# Reading an Antibody Interface, One Change at a Time

The target is a bacterial protein annotated as a plasmid stabilization system, and the sequence shown may be one domain of it. The binder is an antibody Fv, a paired VH and VL. Residues are numbered sequentially along each chain as shown.

Target: MLNLTFHPDLSQEIKSSYDWYQLQAKGLGDDFIKELEPAFKTILALPRTWPKFGANHHRFLLSRFPFSVIYQVHSDNLYVIAIMHNSKNPGYWLKRG

Starting design: VH: EVQLVESGGGLVQPGGSLRLSCAASGYTFSSDYMHWVRQAPGKGLEWVARVRPSDGSTSYNQKFKGRFTLSVDNSKNTAYLQMNSLRAEDTAVYYCARYPTDWWGQGTLVTVSS VL: DIQMTQSPSSLSASVGDRVTITCRSSQSNMAYLGFAIIHWYQQKPGKAPKLLIYTTDELLSGVPSRFSGSGSGTDFTLTISSLQPEDFATYFCSQNDGDTQTFGQGTKVEIK

Modelled complex:
Amino acid sequence: MLNLTFHPDLSQEIKSSYDWYQLQAKGLGDDFIKELEPAFKTILALPRTWPKFGANHHRFLLSRFPFSVIYQVHSDNLYVIAIMHNSKNPGYWLKRG
Amino acid sequence: EVQLVESGGGLVQPGGSLRLSCAASGYTFSSDYMHWVRQAPGKGLEWVARVRPSDGSTSYNQKFKGRFTLSVDNSKNTAYLQMNSLRAEDTAVYYCARYPTDWWGQGTLVTVSS
Amino acid sequence: DIQMTQSPSSLSASVGDRVTITCRSSQSNMAYLGFAIIHWYQQKPGKAPKLLIYTTDELLSGVPSRFSGSGSGTDFTLTISSLQPEDFATYFCSQNDGDTQTFGQGTKVEIK
């Protein structure tokens, strides 16, 4: 099983989304966070199964929230690049790789 | 004005059951999580469970899963905590609270004693 | 499950003192969050707890500015910059992991 690693900007991205959902309804941000760990476990179980997104990335859609896990598969790790809202342009994370 | 009113506490023998109620008003009940938190006499706070009234989804402190069941009646803006197989260590004041636990009821005392 | 260890369990202080209370959380999969969902509460005898600080450092409306929160990773701090008579109470931290919530054991702040 590959090691799971995260881009340093991911935490701020997640916090922004968490805060936004909490403003919409108390506890909704908690639901958003709760979905992330199962998503990472699913990706780790079958890293290359999910659709390619550009040349060097994969995209895993969250089930309840309109967000995607953007990641790369390296020889010894799985590197999560972004937790991107599906309506955003991908340009903001392209330099993260 | 947000109000949370607990009821249903009292004296019960070990092995007995009680159902606590938390009646809510002054906010949109279905959109916010409702939590139960307890405090044994002279002790700290212990989270029990939470429910989201809009879809009935629940989470429990693992310590209580199987004995305590949380439900809602949206037509009455009320959450219920069903407590079964009560033990002496369940003696506490039980609070309901709106997440992020910014509004609390006054609490209802449950005493489990032979 | 997250475990929260609060320190000290009690302290004695005078009006005007600076008071610092700490919480340490056990860590589970928090690397990808980069923040903790830490709340701070005040409880006076015979009363329900009152939320003071939301998500590490956000003061609730109506909470005096002498209260502040800080921290990162697993270590979090509540500070009262100049203790007032109404601040003698028990303080609790809590952490939410998106599914469950855990309270620290509490810190009783008493008059010296």

Everything here, structures and outcomes alike, comes from computation and not from the bench. Whether any of these designs really binds is unknown.

In the starting model, the antibody sits over two target helices and the short loop between them, A25 to G27. VH covers the loop and the start of the second helix: Y33, Y99 and P100 touch K26 or G27, R52 pairs with the acid D31, and D102 pairs with K26. VL lies along the helices. Its CDR-L1 residues Y32, L33, F35 and I37 cover a greasy strip that includes target F6, I14 and Y18, while D99 pairs with target K34.

Each design below alters the template, meaning the best design so far. A change is carried forward only if the prediction improves.

## 1. VL position 32, CDR-L1

Would the Y32G variant in VL hurt the binder's grip on the target? No, it is predicted to improve it, so G32 enters the template. Y32 lays its ring against target F6, L36 and F40. Glycine has no side chain and keeps only slight contact with F6. Neighbors take over: M30 now touches L36 and F40, and L33 reaches F6, though it gives up I33. A likely reason is that removing the bulky ring makes room for these flexible, greasy side chains.

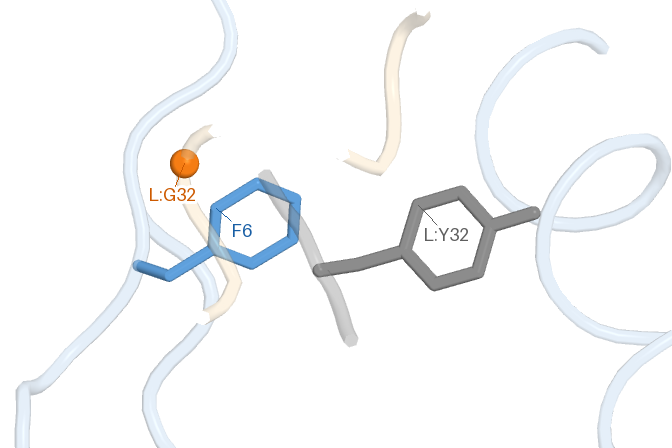
Close-up of VL Y32G, with the old binder laid onto the new pose: old side chain gray, new one orange, target residue F6 blue. Only one of the repeated predictions is pictured each time, with dashes for its possible hydrogen bonds; some don't hold up in repeat predictions, and the text doesn't count them.

## 2. VH position 99, CDR-H3

Say whether Y99D in VH hurts or helps the binder's binding to the target. It hurts, according to the model, and the template keeps Y99. The tyrosine rests on target G27 and D30 and hydrogen-bonds to D30. The aspartate loses all of that and sits near D30, an acid like itself. Two negative charges side by side repel, which probably contributes to the weaker prediction.

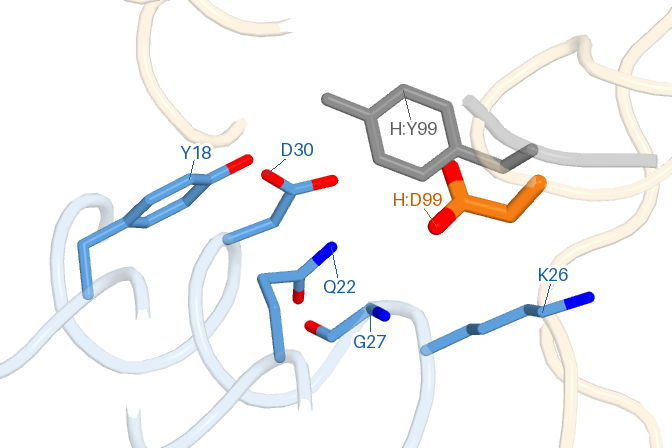
Close-up of VH Y99D, with target residues Y18, Q22, K26, G27 and D30.

## 3. VL position 38, CDR-L1

Evaluate the effect of I38L in VL on the affinity of the binder for the target. Predicted affinity increases, and L38 joins G32 in the template. Neither isoleucine nor leucine has a steady contact with the target here, so any benefit must be indirect. Elsewhere in the model, the VH Y33 backbone bonds to the K26 backbone, VH Y99 hydrogen-bonds to target Y18, and VL I37 touches D30. The two side chains are equally greasy and differ only in shape; how that small difference leads to these shifts is not clear from the contacts.

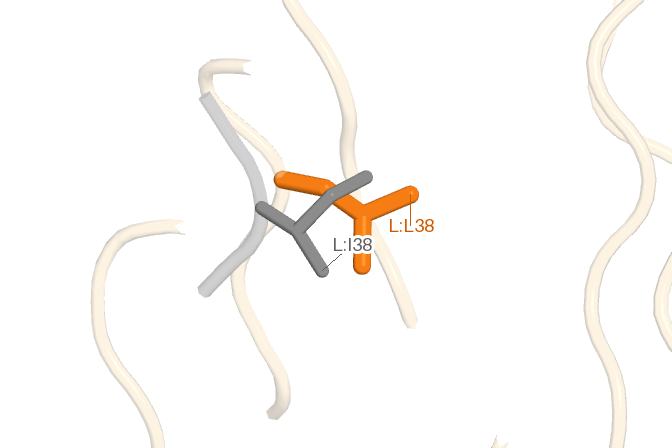
Close-up of VL I38L; no target residue is close enough to be drawn.

## 4. VH position 33, CDR-H1

Would the Y33R variant in VH hurt the binder's grip on the target? Yes, it is expected to weaken binding, so Y33 stays. The tyrosine lies against target G27 and D31, hydrogen-bonds to D31, and has a backbone bond to K26. Arginine does find a salt bridge with D31 and a hydrogen bond to the G27 backbone, but the backbone bond to K26 disappears, as do bonds from VH D32 and Y99. The new charge pairing apparently does not make up for the lost aromatic ring and the contacts around it.

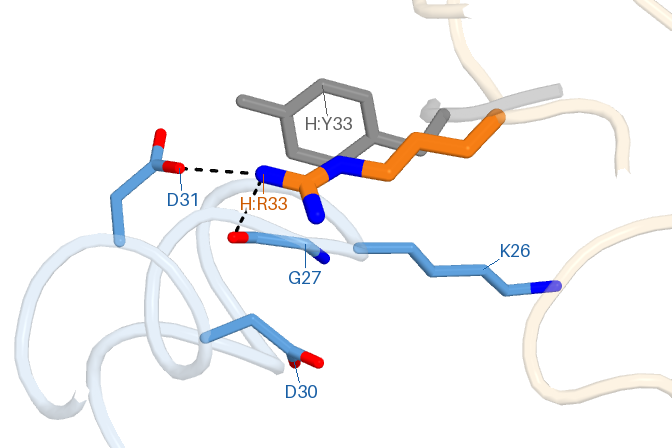
Close-up of VH Y33R, with target residues K26, G27, D30 and D31.

## 5. VL position 96, CDR-L3

Say whether N96K in VL hurts or helps the binder's binding to the target. It hurts, and by a large margin in the prediction; N96 is retained. Asparagine only grazes target D30, whereas lysine lies against it and forms a salt bridge. That looks like a gain, yet VH Y33 loses its touch on G27 and its backbone bond to K26, and VH R98 comes close to K26, positive against positive. One inference is that the longer, charged side chain costs more in the neighboring VH contacts than its own salt bridge returns.

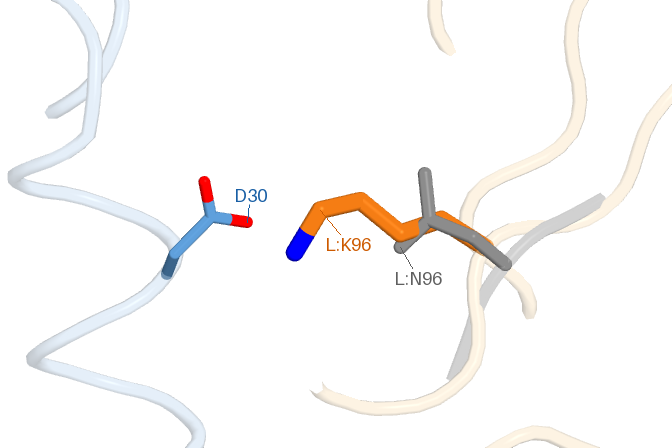
Close-up of VL N96K, with the old binder laid onto the new pose and target residue D30.

## 6. VL position 37, CDR-L1

Evaluate the effect of I37L in VL on the affinity of the binder for the target. Predicted affinity decreases, and I37 remains. Isoleucine touches target Y18, D30 and I33; leucine keeps Y18 and I33 but loses D30. VH Y99 also loses its contact with K26, while VL T55 gains a hydrogen bond to K15. Both side chains are greasy and the same size, so the branching may matter, but these modest shifts do not fully explain the drop.

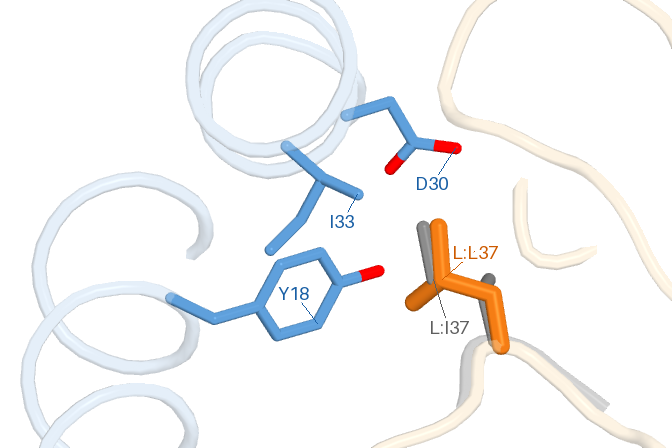
Close-up of VL I37L, with target residues Y18, D30 and I33.

## 7. VH position 99 again, CDR-H3

Would the Y99D variant in VH hurt the binder's grip on the target this time, with L38 now in the template? No, the model has it improving the grip, so D99 is carried forward. Y99 here touches K26, G27 and D30 and hydrogen-bonds to Y18 and D30. D99 instead bonds to target Q22 and the G27 backbone and rests on K26. It is still near D30, but VH R50 now forms a salt bridge with that acid. A compact negative group plausibly suits the polar, lysine-bearing loop. The same change scored as a loss before I38L, so its value seems to depend on context, and the contacts do not show why L38 would matter.

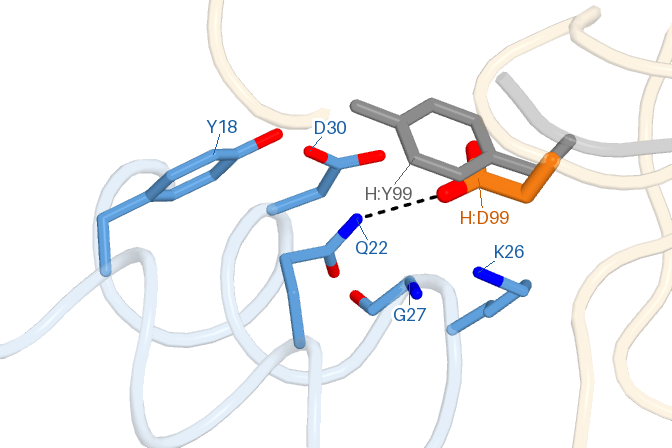
Close-up of VH Y99D in the later template, with target residues Y18, Q22, K26, G27 and D30.

## 8. VL position 96 again, CDR-L3

Say whether N96S in VL hurts or helps the binder's binding to the target. Neither, as far as the model can tell, and the template stays as it is. Asparagine hydrogen-bonds to target D30; the shorter serine makes only slight contact there. Meanwhile VL Y54 gains contact with Y18 and a hydrogen bond to Q22, which may offset the loss. Serine is small, polar and uncharged like asparagine, so it adds no new charge.

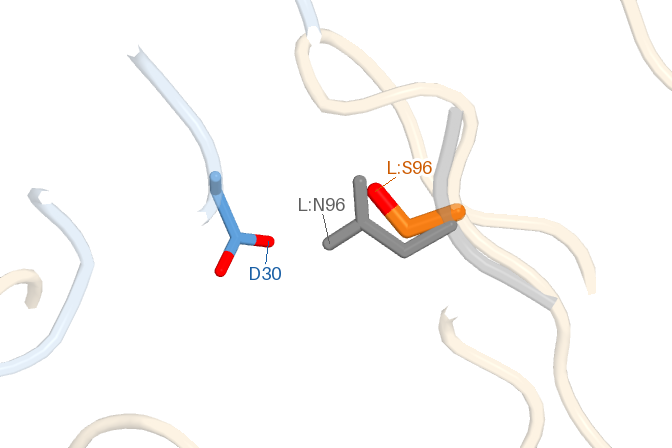
Close-up of VL N96S, with target residue D30.

## 9. VH position 98, CDR-H3

Evaluate the effect of R98D in VH on the affinity of the binder for the target. Affinity is predicted to decrease, and R98 is kept. Arginine makes only light contact with target K26, a residue of the same charge. Aspartate reverses the charge and forms a salt bridge with K26. On paper that should help, and nothing in the contacts explains why the design fares worse. A new salt bridge is no guarantee of a better prediction.

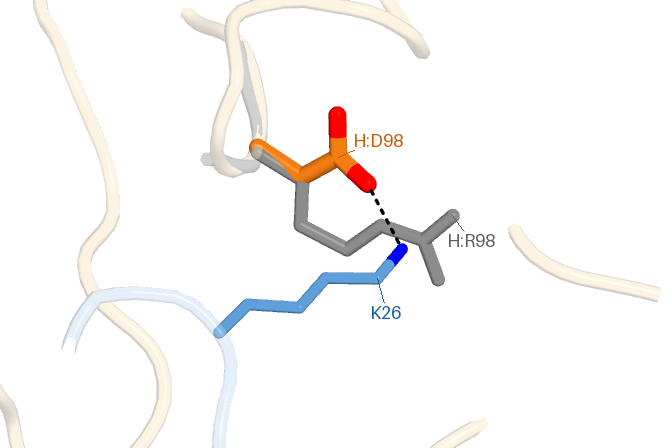
Close-up of VH R98D, with target residue K26.

## 10. VL position 35, CDR-L1

Would the F35V variant in VL hurt the binder's grip on the target? Yes, it is predicted to weaken binding severely, so F35 stays. Phenylalanine spreads over target I14, K15, Y18 and I33, bridging the two helices. Valine reaches only I14. On the VH side, Y33 also loses its bonds to K26 and D31. Valine is greasy too, so the likely problem is size: it is too small to cover the patch.

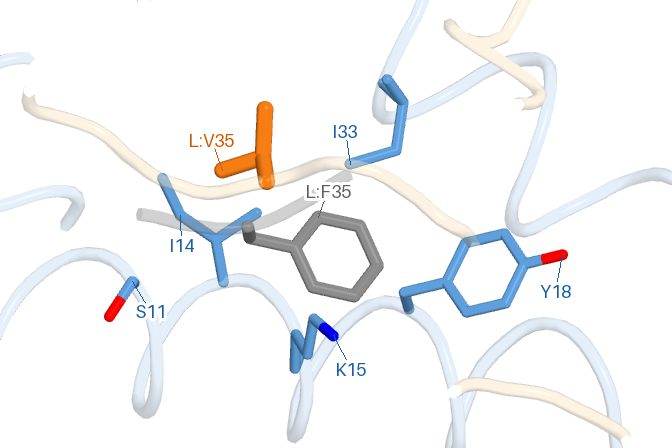
Close-up of VL F35V, with target residues S11, I14, K15, Y18 and I33.

## 11. VH position 52, CDR-H2

Say whether R52I in VH hurts or helps the binder's binding to the target. It hurts, in the model's estimate, and R52 is kept. Arginine forms a salt bridge with target D31 and a hydrogen bond to the G27 backbone. Isoleucine can do neither and only brushes D31. The salt bridge from VH R50 to D30 goes as well, while Y33 and D99 pick up small contacts on K26 and G27. An uncharged, greasy side chain is probably a poor partner for an acid.

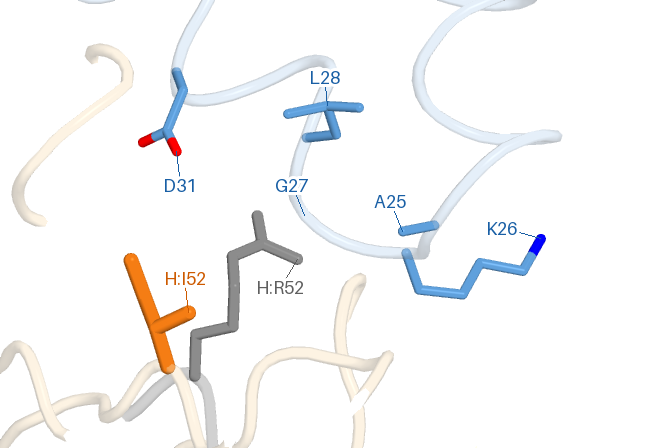
Close-up of VH R52I, with target residues A25, K26, G27, L28 and D31.

## 12. VH position 100, CDR-H3

Evaluate the effect of P100S in VH on the affinity of the binder for the target. No discernible effect on affinity is predicted, and P100 remains. Proline has only marginal contact with target Q22, while serine hydrogen-bonds to it. D99 also gains contact with G27, but R50 loses its salt bridge with D30. These gains and losses may roughly cancel.

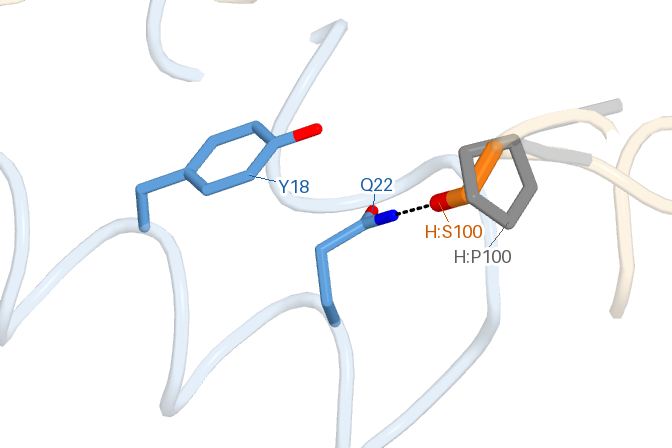
Close-up of VH P100S, with target residues Y18 and Q22.

## 13. VH position 33 again, CDR-H1

Would the Y33K variant in VH hurt the binder's grip on the target? Yes, a large loss is predicted, and Y33 stays. The tyrosine's contacts with G27 and D31 and its backbone bond to K26 all vanish. Lysine gains a salt bridge with D30, but R50 loses its own salt bridge with that acid, and D99 no longer rests on K26. As with arginine here, a positive charge seems unable to replace the aromatic ring.

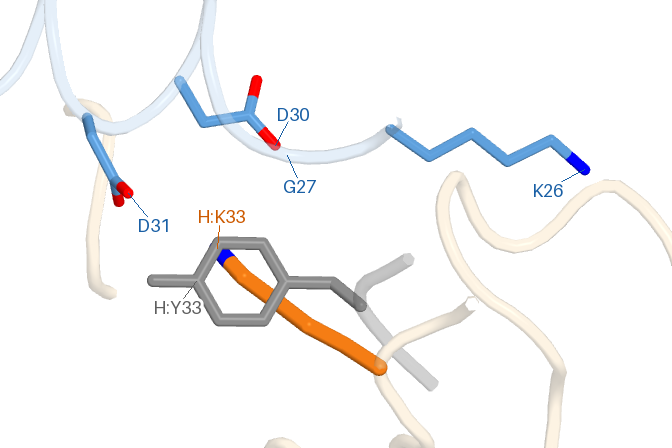
Close-up of VH Y33K, with target residues K26, G27, D30 and D31.

## 14. VH position 99 once more, CDR-H3

Say whether D99R in VH hurts or helps the binder's binding to the target. It hurts badly in the prediction, so D99 is kept. Aspartate bonds to target Q22 and the G27 backbone and rests on K26. Arginine keeps only the K26 contact, and Y33 loses its backbone bond to K26 and its touch on D31. Placing a positive side chain against a lysine is a plausible part of the problem.

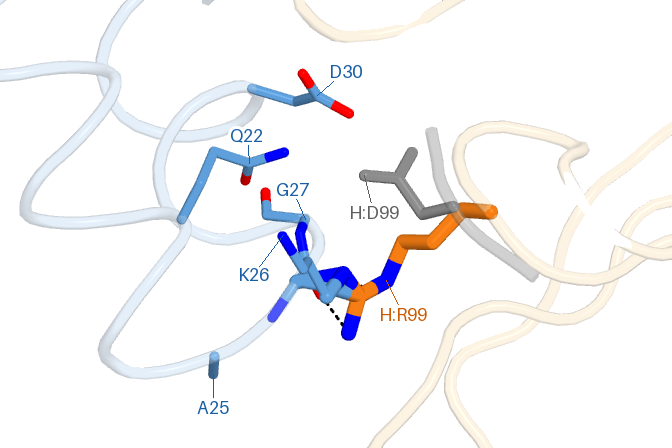
Close-up of VH D99R, with target residues Q22, A25, K26, G27 and D30.

## 15. VH position 52 again, CDR-H2

Evaluate the effect of R52Y in VH on the affinity of the binder for the target. Predicted affinity decreases sharply, and R52 remains. The salt bridge with D31 and the bond to the G27 backbone are lost, and tyrosine makes only faint contact with A25. VL Y54 gains contacts with Y18 and Q22, without rescuing the design. As with isoleucine, the missing positive charge opposite D31 is the likeliest cause.

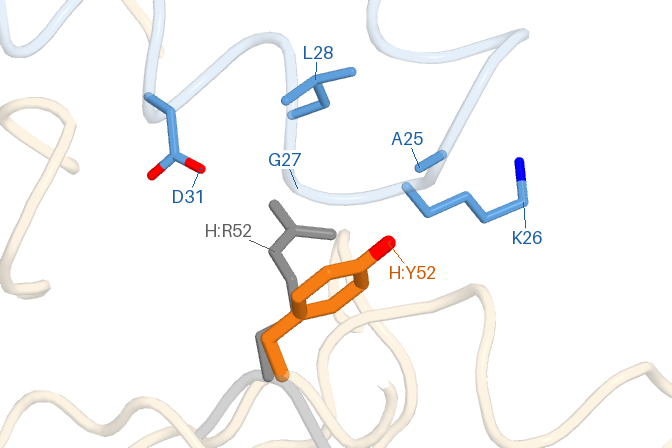
Close-up of VH R52Y, with target residues A25, K26, G27, L28 and D31.

## 16. VL position 32 again, CDR-L1

Would the G32I variant in VL hurt the binder's grip on the target? No, binding is expected to hold steady, and G32 stays in the template. Isoleucine rests on target F6, where glycine barely reached. N29 gains L4, and M30 gains I14 and I33 but gives up E37 and F40. The added greasy contact seems to be balanced by M30's move.

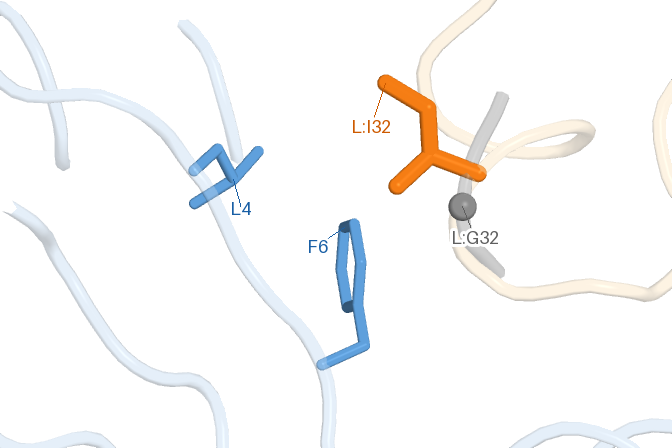
Close-up of VL G32I, with target residues L4 and F6.

## The final design

The best design overall carries Y32G and I38L in VL and Y99D in VH. It is predicted to bind far better than the starting design.

Final design: VH: EVQLVESGGGLVQPGGSLRLSCAASGYTFSSDYMHWVRQAPGKGLEWVARVRPSDGSTSYNQKFKGRFTLSVDNSKNTAYLQMNSLRAEDTAVYYCARDPTDWWGQGTLVTVSS VL: DIQMTQSPSSLSASVGDRVTITCRSSQSNMAGLGFAILHWYQQKPGKAPKLLIYTTDELLSGVPSRFSGSGSGTDFTLTISSLQPEDFATYFCSQNDGDTQTFGQGTKVEIK

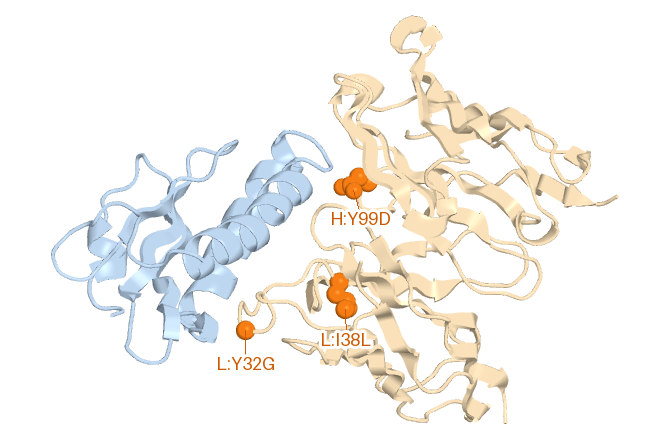
The whole final complex, target pale blue and binder pale orange, with the side chains that differ from the start shown as orange spheres.

## What this target wants from a binder

The predictions favor a VH that matches the charges around the loop and the start of the second helix. Position 52 wants arginine opposite D31; isoleucine and tyrosine both fare worse. Position 33 wants tyrosine, since neither arginine nor lysine replaces it, even with a new salt bridge. Position 99 favors aspartate in the final setting and disfavors arginine, but aspartate lost to tyrosine before I38L was present. Position 98 favors arginine over aspartate for reasons the contacts leave open, and position 100 accepts proline or serine.

In VL, the predictions favor a greasy CDR-L1 along the helices. Position 35 needs the breadth of phenylalanine, and position 37 prefers isoleucine to leucine. Position 32 does better without tyrosine's bulky ring, with glycine and isoleucine about equal. Position 38 favors leucine without touching the target. Position 96 suits a small, uncharged polar residue, asparagine or serine, and not lysine.

Other modelled contacts, such as VL D99 with K34 and VH R50 with D30 and D31, look useful but were never varied. The main things to avoid are shrinking the greasy contact at VL 35, removing the positive charge at VH 52, and trading a well-placed side chain for a single new salt bridge.